The starting design is a helical minibinder of 91 residues, modelled against a CSD domain-containing protein from Vigna.

Target sequence: MADTPRSKGTVKWFNQDKGFGFITPQDGSSDVFVHYTAIRSDGYRSLTDGQSVEYLIVYENDGRPSAVDVTLATTGDVTSATTGEVTPATTGEVTPAV

Starting design: NNNESEEEREVRRIIRMRVRELKKLEKGAPPDVRRELREFFRAVEKGASFKKLKRLVERIIKLIKNRPELDEVHKYLVMILYRIEEALENQ

This is the structural model for those sequences.
Amino acid sequence: MADTPRSKGTVKWFNQDKGFGFITPQDGSSDVFVHYTAIRSDGYRSLTDGQSVEYLIVYENDGRPSAVDVTLATTGDVTSATTGEVTPATTGEVTPAV
Amino acid sequence: NNNESEEEREVRRIIRMRVRELKKLEKGAPPDVRRELREFFRAVEKGASFKKLKRLVERIIKLIKNRPELDEVHKYLVMILYRIEEALENQ
Repeated sequence: MADTPRSKGTVKWFNQDKGFGFITPQDGSSDVFVHYTAIRSDGYRSLTDGQSVEYLIVYENDGRPSAVDVTLATTGDVTSATTGEVTPATTGEVTPAV
Repeated sequence: NNNESEEEREVRRIIRMRVRELKKLEKGAPPDVRRELREFFRAVEKGASFKKLKRLVERIIKLIKNRPELDEVHKYLVMILYRIEEALENQ
């Protein structure tokens, strides 16, 4: 079931009105397209800029990566598993142009 | 458009590939959506400008907003839109 390693990344931006966005992979590879239908349907089919996510990558006919089966990573779990308070001050206020 | 770059030709090829998928979905769409899709398909076939293709795609996306039975149509349309927007930024 989960034999394929899941990629990790951060939501670069997600446009709720258009229903798509991009994920910046943690490993520094090219941004990955995400459509709202790729978000696992247990909750919202939307993403917030700066959210940590896990996903599988498929490649489209043009060779560009797309995300499937996108799930939210546990809040604050990457480097500071005991606290999730690092996120609000750093990621949410810098880019009004998105 | 007789002076299209190779990049523009590749984008148009990709759009046509995704139009083939949309044509498979057209028969299940409501009549208003089918009409708009056919207008878009004709514009692609005639080599319409990326600005015109963008306007047509955006109109369909707005029309099908909040219709989850059309989610797969929506996916192909936004994938087309993203490539058109990228192409316009490179011009």

The binder lays helix 4 across the target's strands. Its Val78, Met79 and Tyr82 cover an aromatic patch formed by target Phe20, Phe22 and Phe33. At one end, binder Asp71, His74 and Lys75 meet target His35, Tyr36 and Thr37. At the other, binder Arg83, Glu85 and Glu86 form salt bridges with target Asp62, Lys18 and Arg64, respectively. Helix 1 rests against the target loop bearing Asn61 and Asp62, and Lys65 in helix 3 pairs with target Asp17.

All structures and outcomes here come from computational prediction, not from measurement. Each mutant is made from the best design so far and compared with it.

## Mutant 1

L81I + E85R is predicted to bind worse than the start. Binder Leu81 packs against target Lys18, whereas isoleucine makes no steady contact. Binder Glu85 forms a salt bridge with that same lysine, and arginine puts a positive charge beside it instead. Repulsion is a plausible cause, though the two substitutions are not separated.

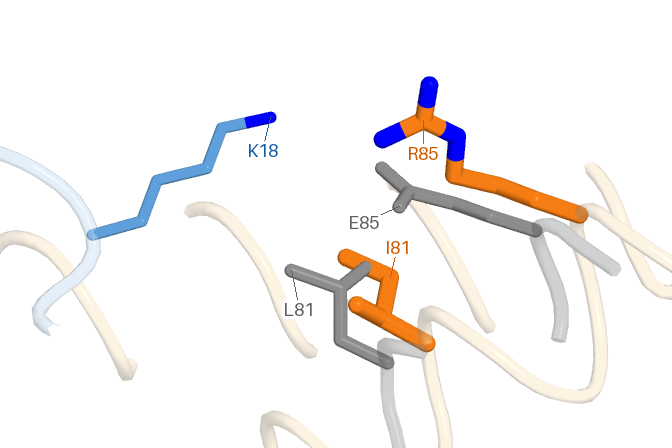
E85R and L81I beside target Lys18, with old side chains in gray, new ones in orange and target residues in blue. Only one of the repeated predictions is pictured each time, with dashes for its possible hydrogen bonds; the text goes by what most predictions agree on, which may be fewer bonds.

## Mutant 2

M79K + Y82W comes out behind in the prediction. Binder Lys79 keeps methionine's contact with target Phe33 and adds a salt bridge to Glu60. Tryptophan at 82 lies against target Phe22, Phe33 and Arg64, but gives up tyrosine's contact with Phe20 and its hydrogen bond to Arg64. The bulkier ring may fit poorly, and a new salt bridge evidently does not guarantee a gain.

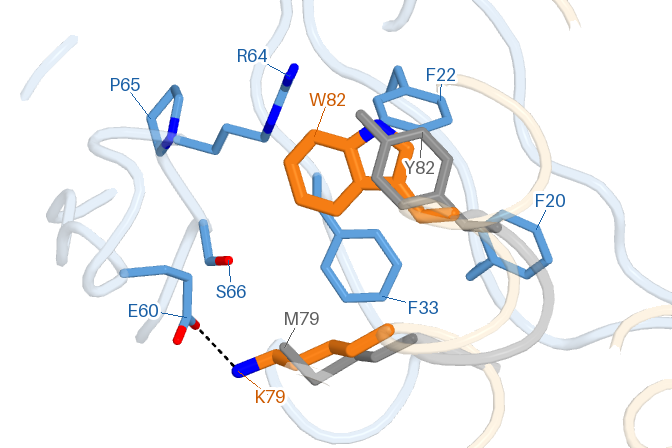
Y82W and M79K with target Phe20, Phe22, Phe33, Glu60 and Arg64.

## Mutant 3

V78W + M79N + R83W is predicted to diminish binding. Binder Val78 touches target Phe20, Phe33 and His35, while tryptophan lies toward Lys18 and Phe20, suggesting that it is too large for valine's place. Binder Asn79 no longer reaches target Glu60, and Trp83 cannot keep arginine's salt bridge to target Asp62. Helix 1 gains contacts, but the binder's links to target Asp17 and the Lys18 backbone disappear.

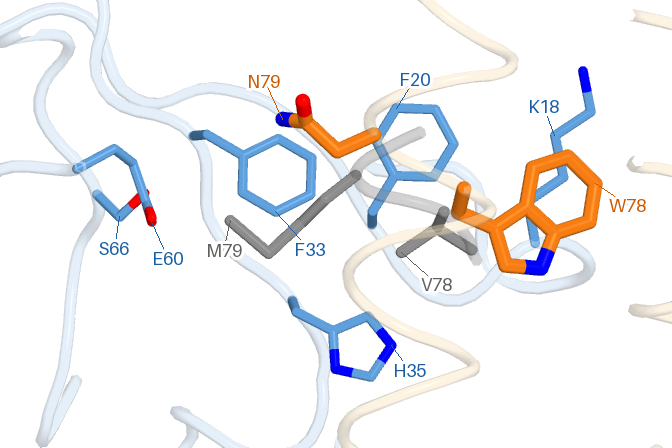
V78W and M79N among target Lys18, Phe20, Phe33, His35 and Glu60.

## Mutant 4

K52R + V78S is predicted to bind better. Binder position 52, in helix 3, has no steady target contact with either side chain. Serine at 78 keeps valine's contacts with target Phe20 and Phe33 and drops the one with His35. A smaller residue may let helix 4 settle more comfortably, although the contacts show no clear source of the gain. Both substitutions are carried forward.

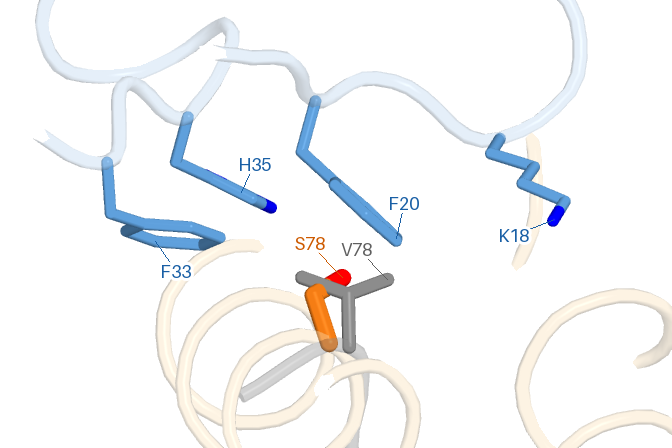
V78S facing target Lys18, Phe20, Phe33 and His35.

## Mutant 5

M79H + E85M falls far behind the new best design in the prediction. Binder His79 rests on target Phe33 and Glu60, just as methionine does. The visible loss is at binder position 85, where uncharged methionine only grazes target Lys18 and Phe20. The missing salt bridge to Lys18 is the likelier explanation.

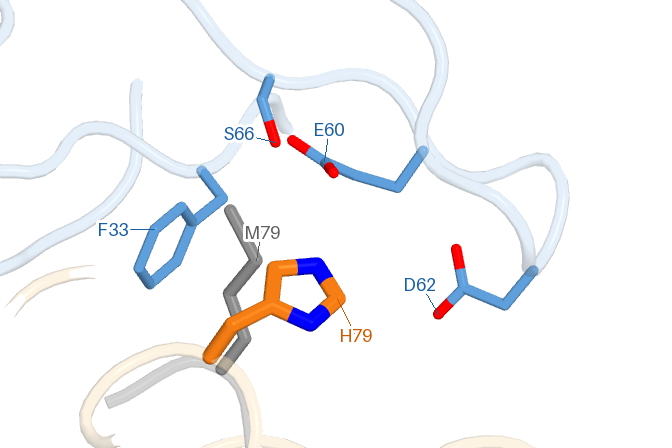
M79H near target Phe33, Glu60 and Asp62.

## Mutant 6

E85T + E86K is predicted to be highly damaging. The binder's two glutamates pair with target Lys18 and Arg64, and neither replacement makes steady contact. Binder Arg83 also loses its salt bridge to target Asp62, though binder Arg18 gains a hydrogen bond to target Asn61. The target's basic side chains appear to need acidic partners at this end of helix 4.

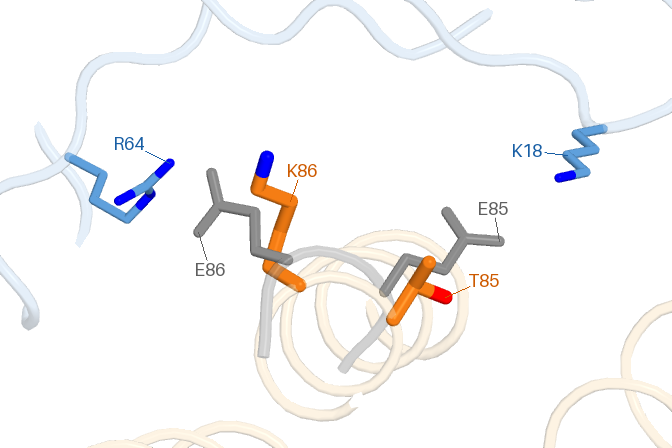
E85T and E86K opposite target Lys18 and Arg64.

## Mutant 7

M79F + L81I leaves predicted binding about the same. Binder Phe79 takes over methionine's contacts with target Phe33 and Glu60. Binder Leu81, which sits on target Phe20 in the best design so far, gives way to an isoleucine that does likewise. These hydrophobic exchanges seem tolerated, hinting that E85R was the larger problem in mutant 1. Neither is kept.

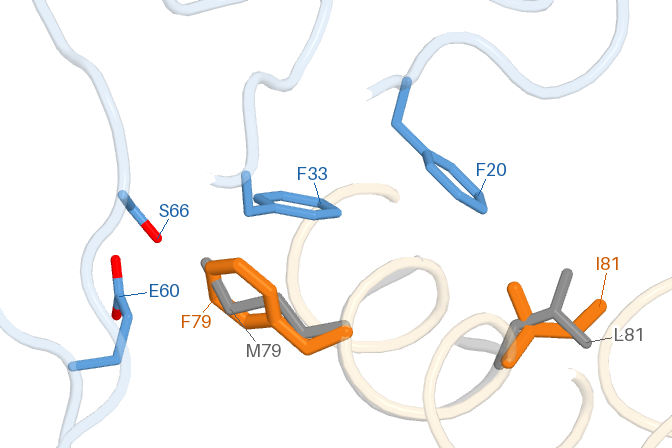
M79F and L81I against target Phe20, Phe33 and Glu60.

## Mutant 8

For E8Q + M79H + E85M, the prediction is weaker binding. Binder position 8, in helix 1, makes no steady target contact before or after. Binder His79 now only brushes target Phe33, Glu60 and Asp62, and Met85 again leaves target Lys18 without its salt bridge. The pairing of binder Arg18 with target Asp62 also goes. The contacts do not explain why the setback is smaller than in mutant 5.

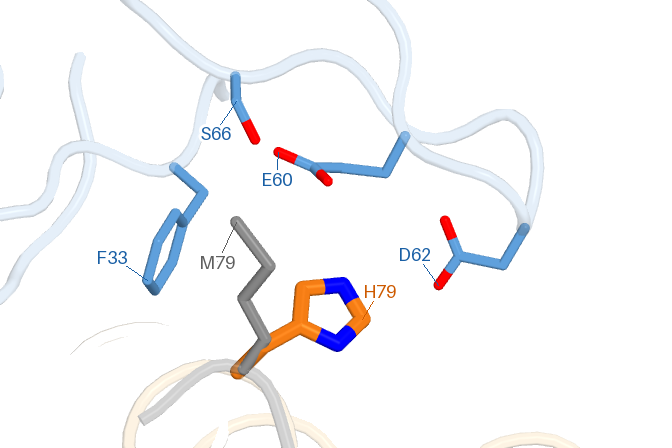
M79H alongside target Phe33, Glu60 and Asp62.

## Mutant 9

D71F + Y82M is predicted to bind far worse. Binder Asp71 hydrogen-bonds to target Tyr36 and packs against it and Thr37. Phenylalanine has no side-chain group to accept that bond and keeps only the Thr37 contact. At binder position 82, methionine touches target Phe22 and Phe33, where tyrosine touches Phe20 and Phe22. Either substitution could contribute.

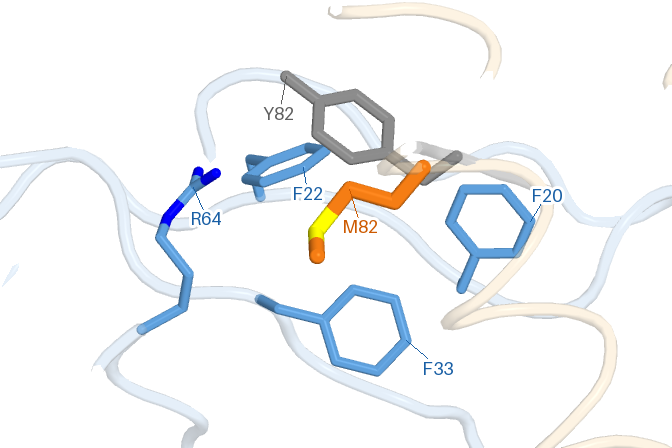
Y82M over target Phe20, Phe22, Phe33 and Arg64.

## Mutant 10

I14N + K75T comes out far behind in the prediction. Binder Ile14, in helix 1, leans on target Asp62, which asparagine hardly reaches. Binder Thr75 still packs against target His35 and hydrogen-bonds to it, as Lys75 does through a backbone bond. Helix 1 may have lost support at the target loop, and both new residues favor helices less than the old ones.

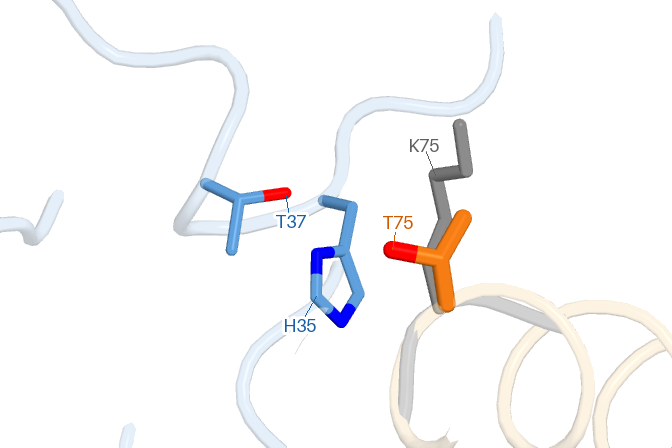
K75T next to target His35 and Thr37.

## Mutant 11

I14A + D71T is predicted to diminish binding sharply. Alanine at binder position 14 makes no steady contact with target Asp62. Binder Thr71 keeps target Thr37 but loses Tyr36, so a hydroxyl does not stand in for the carboxylate here. Binder Lys65 also parts from target Asp17, and binder Tyr82 from target Phe20, suggesting a wider loosening.

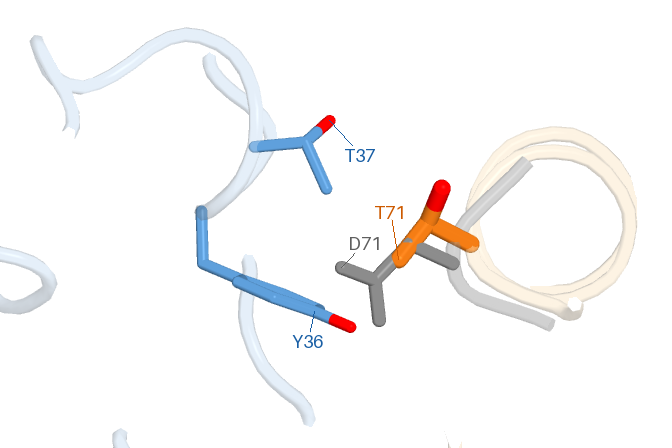
D71T beside target Tyr36 and Thr37.

## Mutant 12

R18Y + K65R + E69P is predicted to bind worse. Binder Arg18 and Lys65 form salt bridges with target Asp62 and Asp17, respectively, and their replacements make only glancing contact. Binder Tyr82 gains a hydrogen bond to target Arg64. Position 69 lies in a binder loop without steady target contact, but proline restricts the backbone and could alter how the neighboring helices sit.

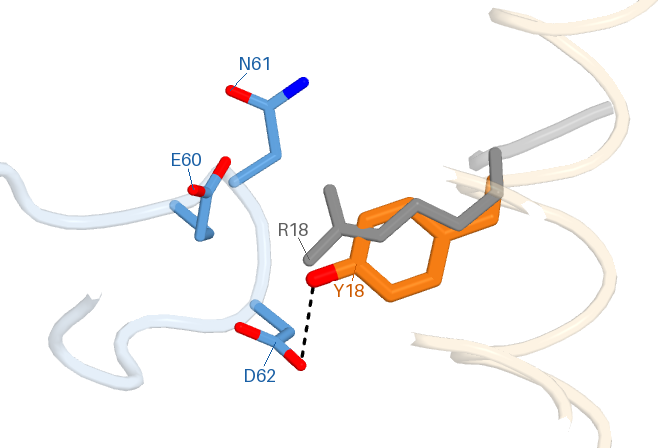
R18Y near target Glu60, Asn61 and Asp62.

## Mutant 13

With M17K + H74A, predicted binding drops steeply. Lysine at binder position 17 loses methionine's contact with target Asn61. Binder Ala74 retains a backbone hydrogen bond to target His35 and touches Tyr36, but lacks the ring that packs against His35. Binder Ser78 picks up contacts with that histidine, yet binder Asp71 loses target Tyr36 and binder Arg18 loses its salt bridge. His74 may therefore help hold its neighbors in position.

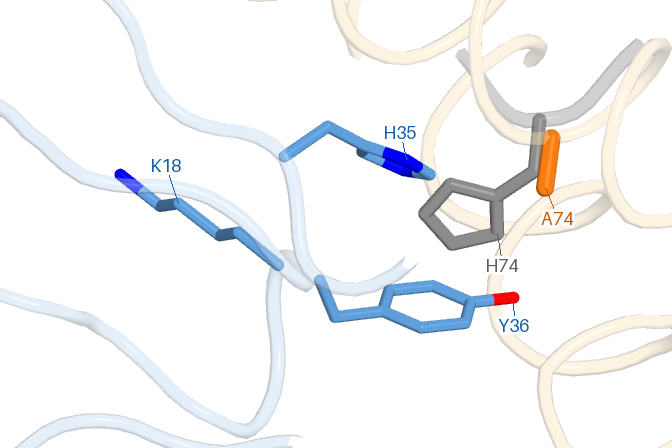
H74A with target Lys18, His35 and Tyr36.

## Mutant 14

K65L + D71T + Y82A lands far behind in the prediction. Leucine at binder position 65 cannot form lysine's salt bridge with target Asp17, and binder Thr71 once more loses target Tyr36. Binder Ala82, despite its size, touches target Phe20, Phe22 and Phe33. The visible losses are thus at 65 and 71, and the alanine's own effect cannot be separated from them.

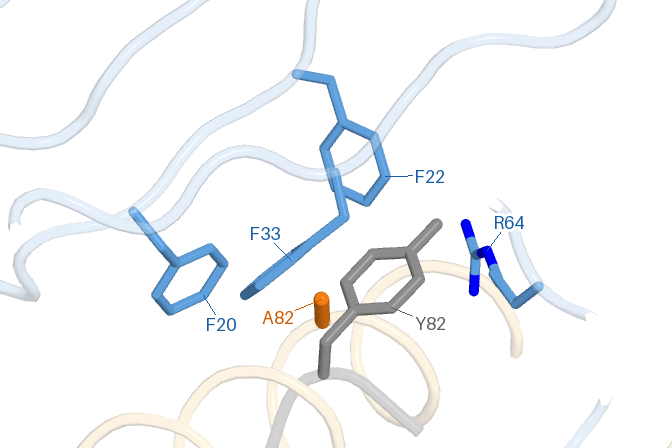
Y82A facing target Phe20, Phe22, Phe33 and Arg64.

## Mutant 15

K65R + A87T is predicted to be advantageous. Binder Arg65 keeps the positive charge and the salt bridge to target Asp17, while position 87 in helix 4 makes no steady contact either way. The contacts leave the gain unexplained, especially as K65R also appeared in mutant 12. Both substitutions join the best design so far.

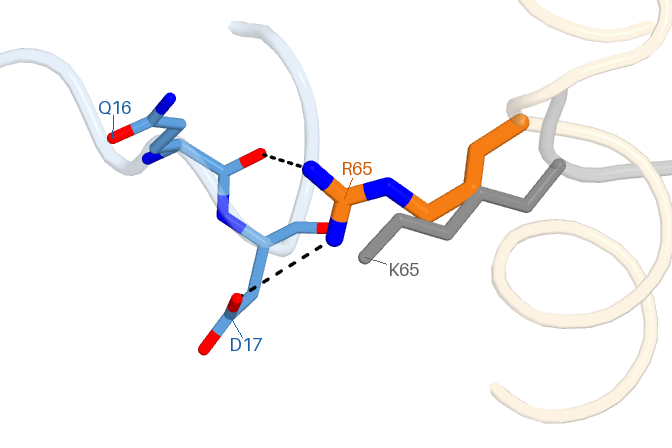
K65R beside target Gln16 and Asp17.

## Mutant 16

R18Y + M79H + Y82A is predicted to boost binding. Binder Tyr18 replaces arginine's salt bridge to target Asp62 with a hydrogen bond and packing, and binder Met17 now touches Asp62 too. Binder His79 keeps methionine's contacts with target Phe33 and Glu60 and adds a hydrogen bond to Glu60. Binder Ala82 gives up tyrosine's contact with target Arg64 but stays on Phe20, Phe22 and Phe33.

Each substitution appeared earlier in a mutant that came out behind, so its partners seem to matter. Perhaps the small alanine lets the other two approach the target more favorably. All three are carried forward.

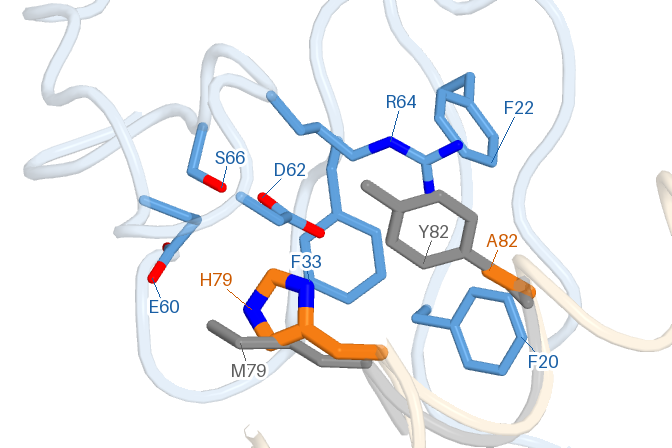
Y82A and M79H with target Phe20, Phe22, Phe33, Glu60, Asp62 and Arg64.

## Mutant 17

H74T + S78Q + R83H is predicted to bind far worse. The model cannot place this binder with confidence, so its new contacts are unknown. The substitutions remove binder His74 from target His35 and Tyr36, enlarge the small residue facing target Phe20 and Phe33, and take away the arginine paired with target Asp62. Any of these could be responsible.

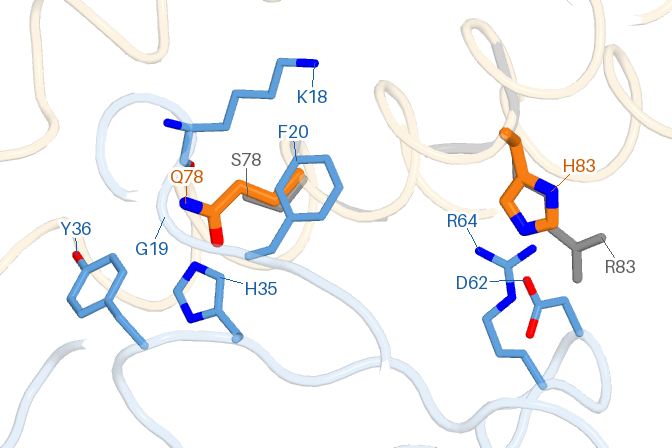
S78Q and R83H, laid onto the earlier design's pose, among target Lys18, Phe20, His35, Tyr36, Asp62 and Arg64.

## Mutant 18

I14V + L81F comes out behind in the prediction. Binder Val14 still touches target Asp62, but binder Met17 and Tyr18 lose their contacts with it. Binder Phe81 adds target Lys18 to leucine's contact with Phe20, and binder Glu58 gains a salt bridge to that lysine. These gains apparently fail to offset the loosening of helix 1.

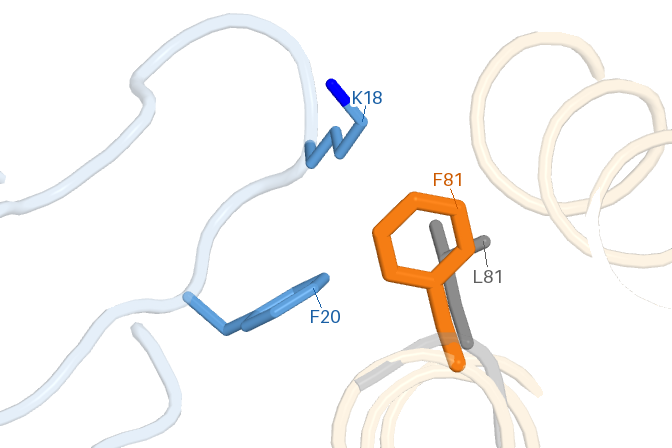
L81F against target Lys18 and Phe20.

## What the target wants

The best design overall is mutant 16, which carries R18Y + K52R + K65R + V78S + M79H + Y82A + A87T. It is predicted to bind far better than the start, with a confidently modelled interface.

Final design: NNNESEEEREVRRIIRMYVRELKKLEKGAPPDVRRELREFFRAVEKGASFKRLKRLVERIIKLIRNRPELDEVHKYLSHILARIEETLENQ

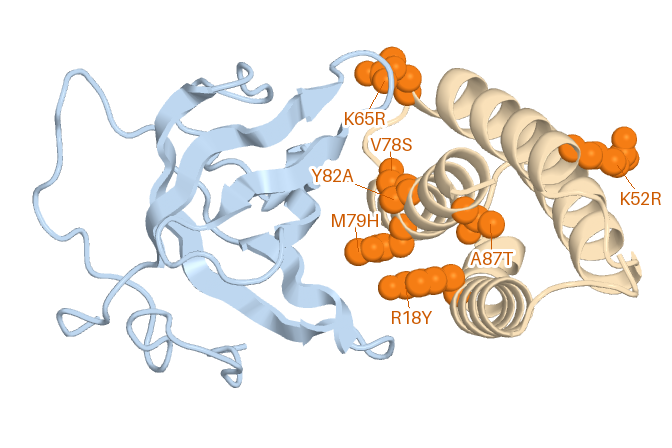
The final complex, with the target in pale blue, the binder in pale orange and side chains that differ from the start as orange spheres.

The predictions favor a helix with small side chains over target Phe20, Phe22 and Phe33: serine at binder position 78 and, alongside Tyr18 and His79, alanine at 82. Mutants with tryptophan at either position came out behind. At the patch's edges, binder position 81 accepts leucine or isoleucine, and His79 combines packing on target Phe33 with a hydrogen bond to Glu60.

Polar partners are favored at both ends of that helix. Binder Asp71, His74 and Lys75 engage the target's His35 to Thr37 stretch, while binder Arg83, Glu85 and Glu86 pair with target Asp62, Lys18 and Arg64. On helix 1, Ile14, Met17 and Tyr18 hold the target loop at Asn61 and Asp62. Binder Arg65 is retained, though its salt bridge to target Asp17 is not seen in the final model.

Since substitutions always came in groups, the firmest warnings are the recurring ones. The predictions argue against removing the binder's acids at 71 and 85, replacing His74, or shrinking Ile14.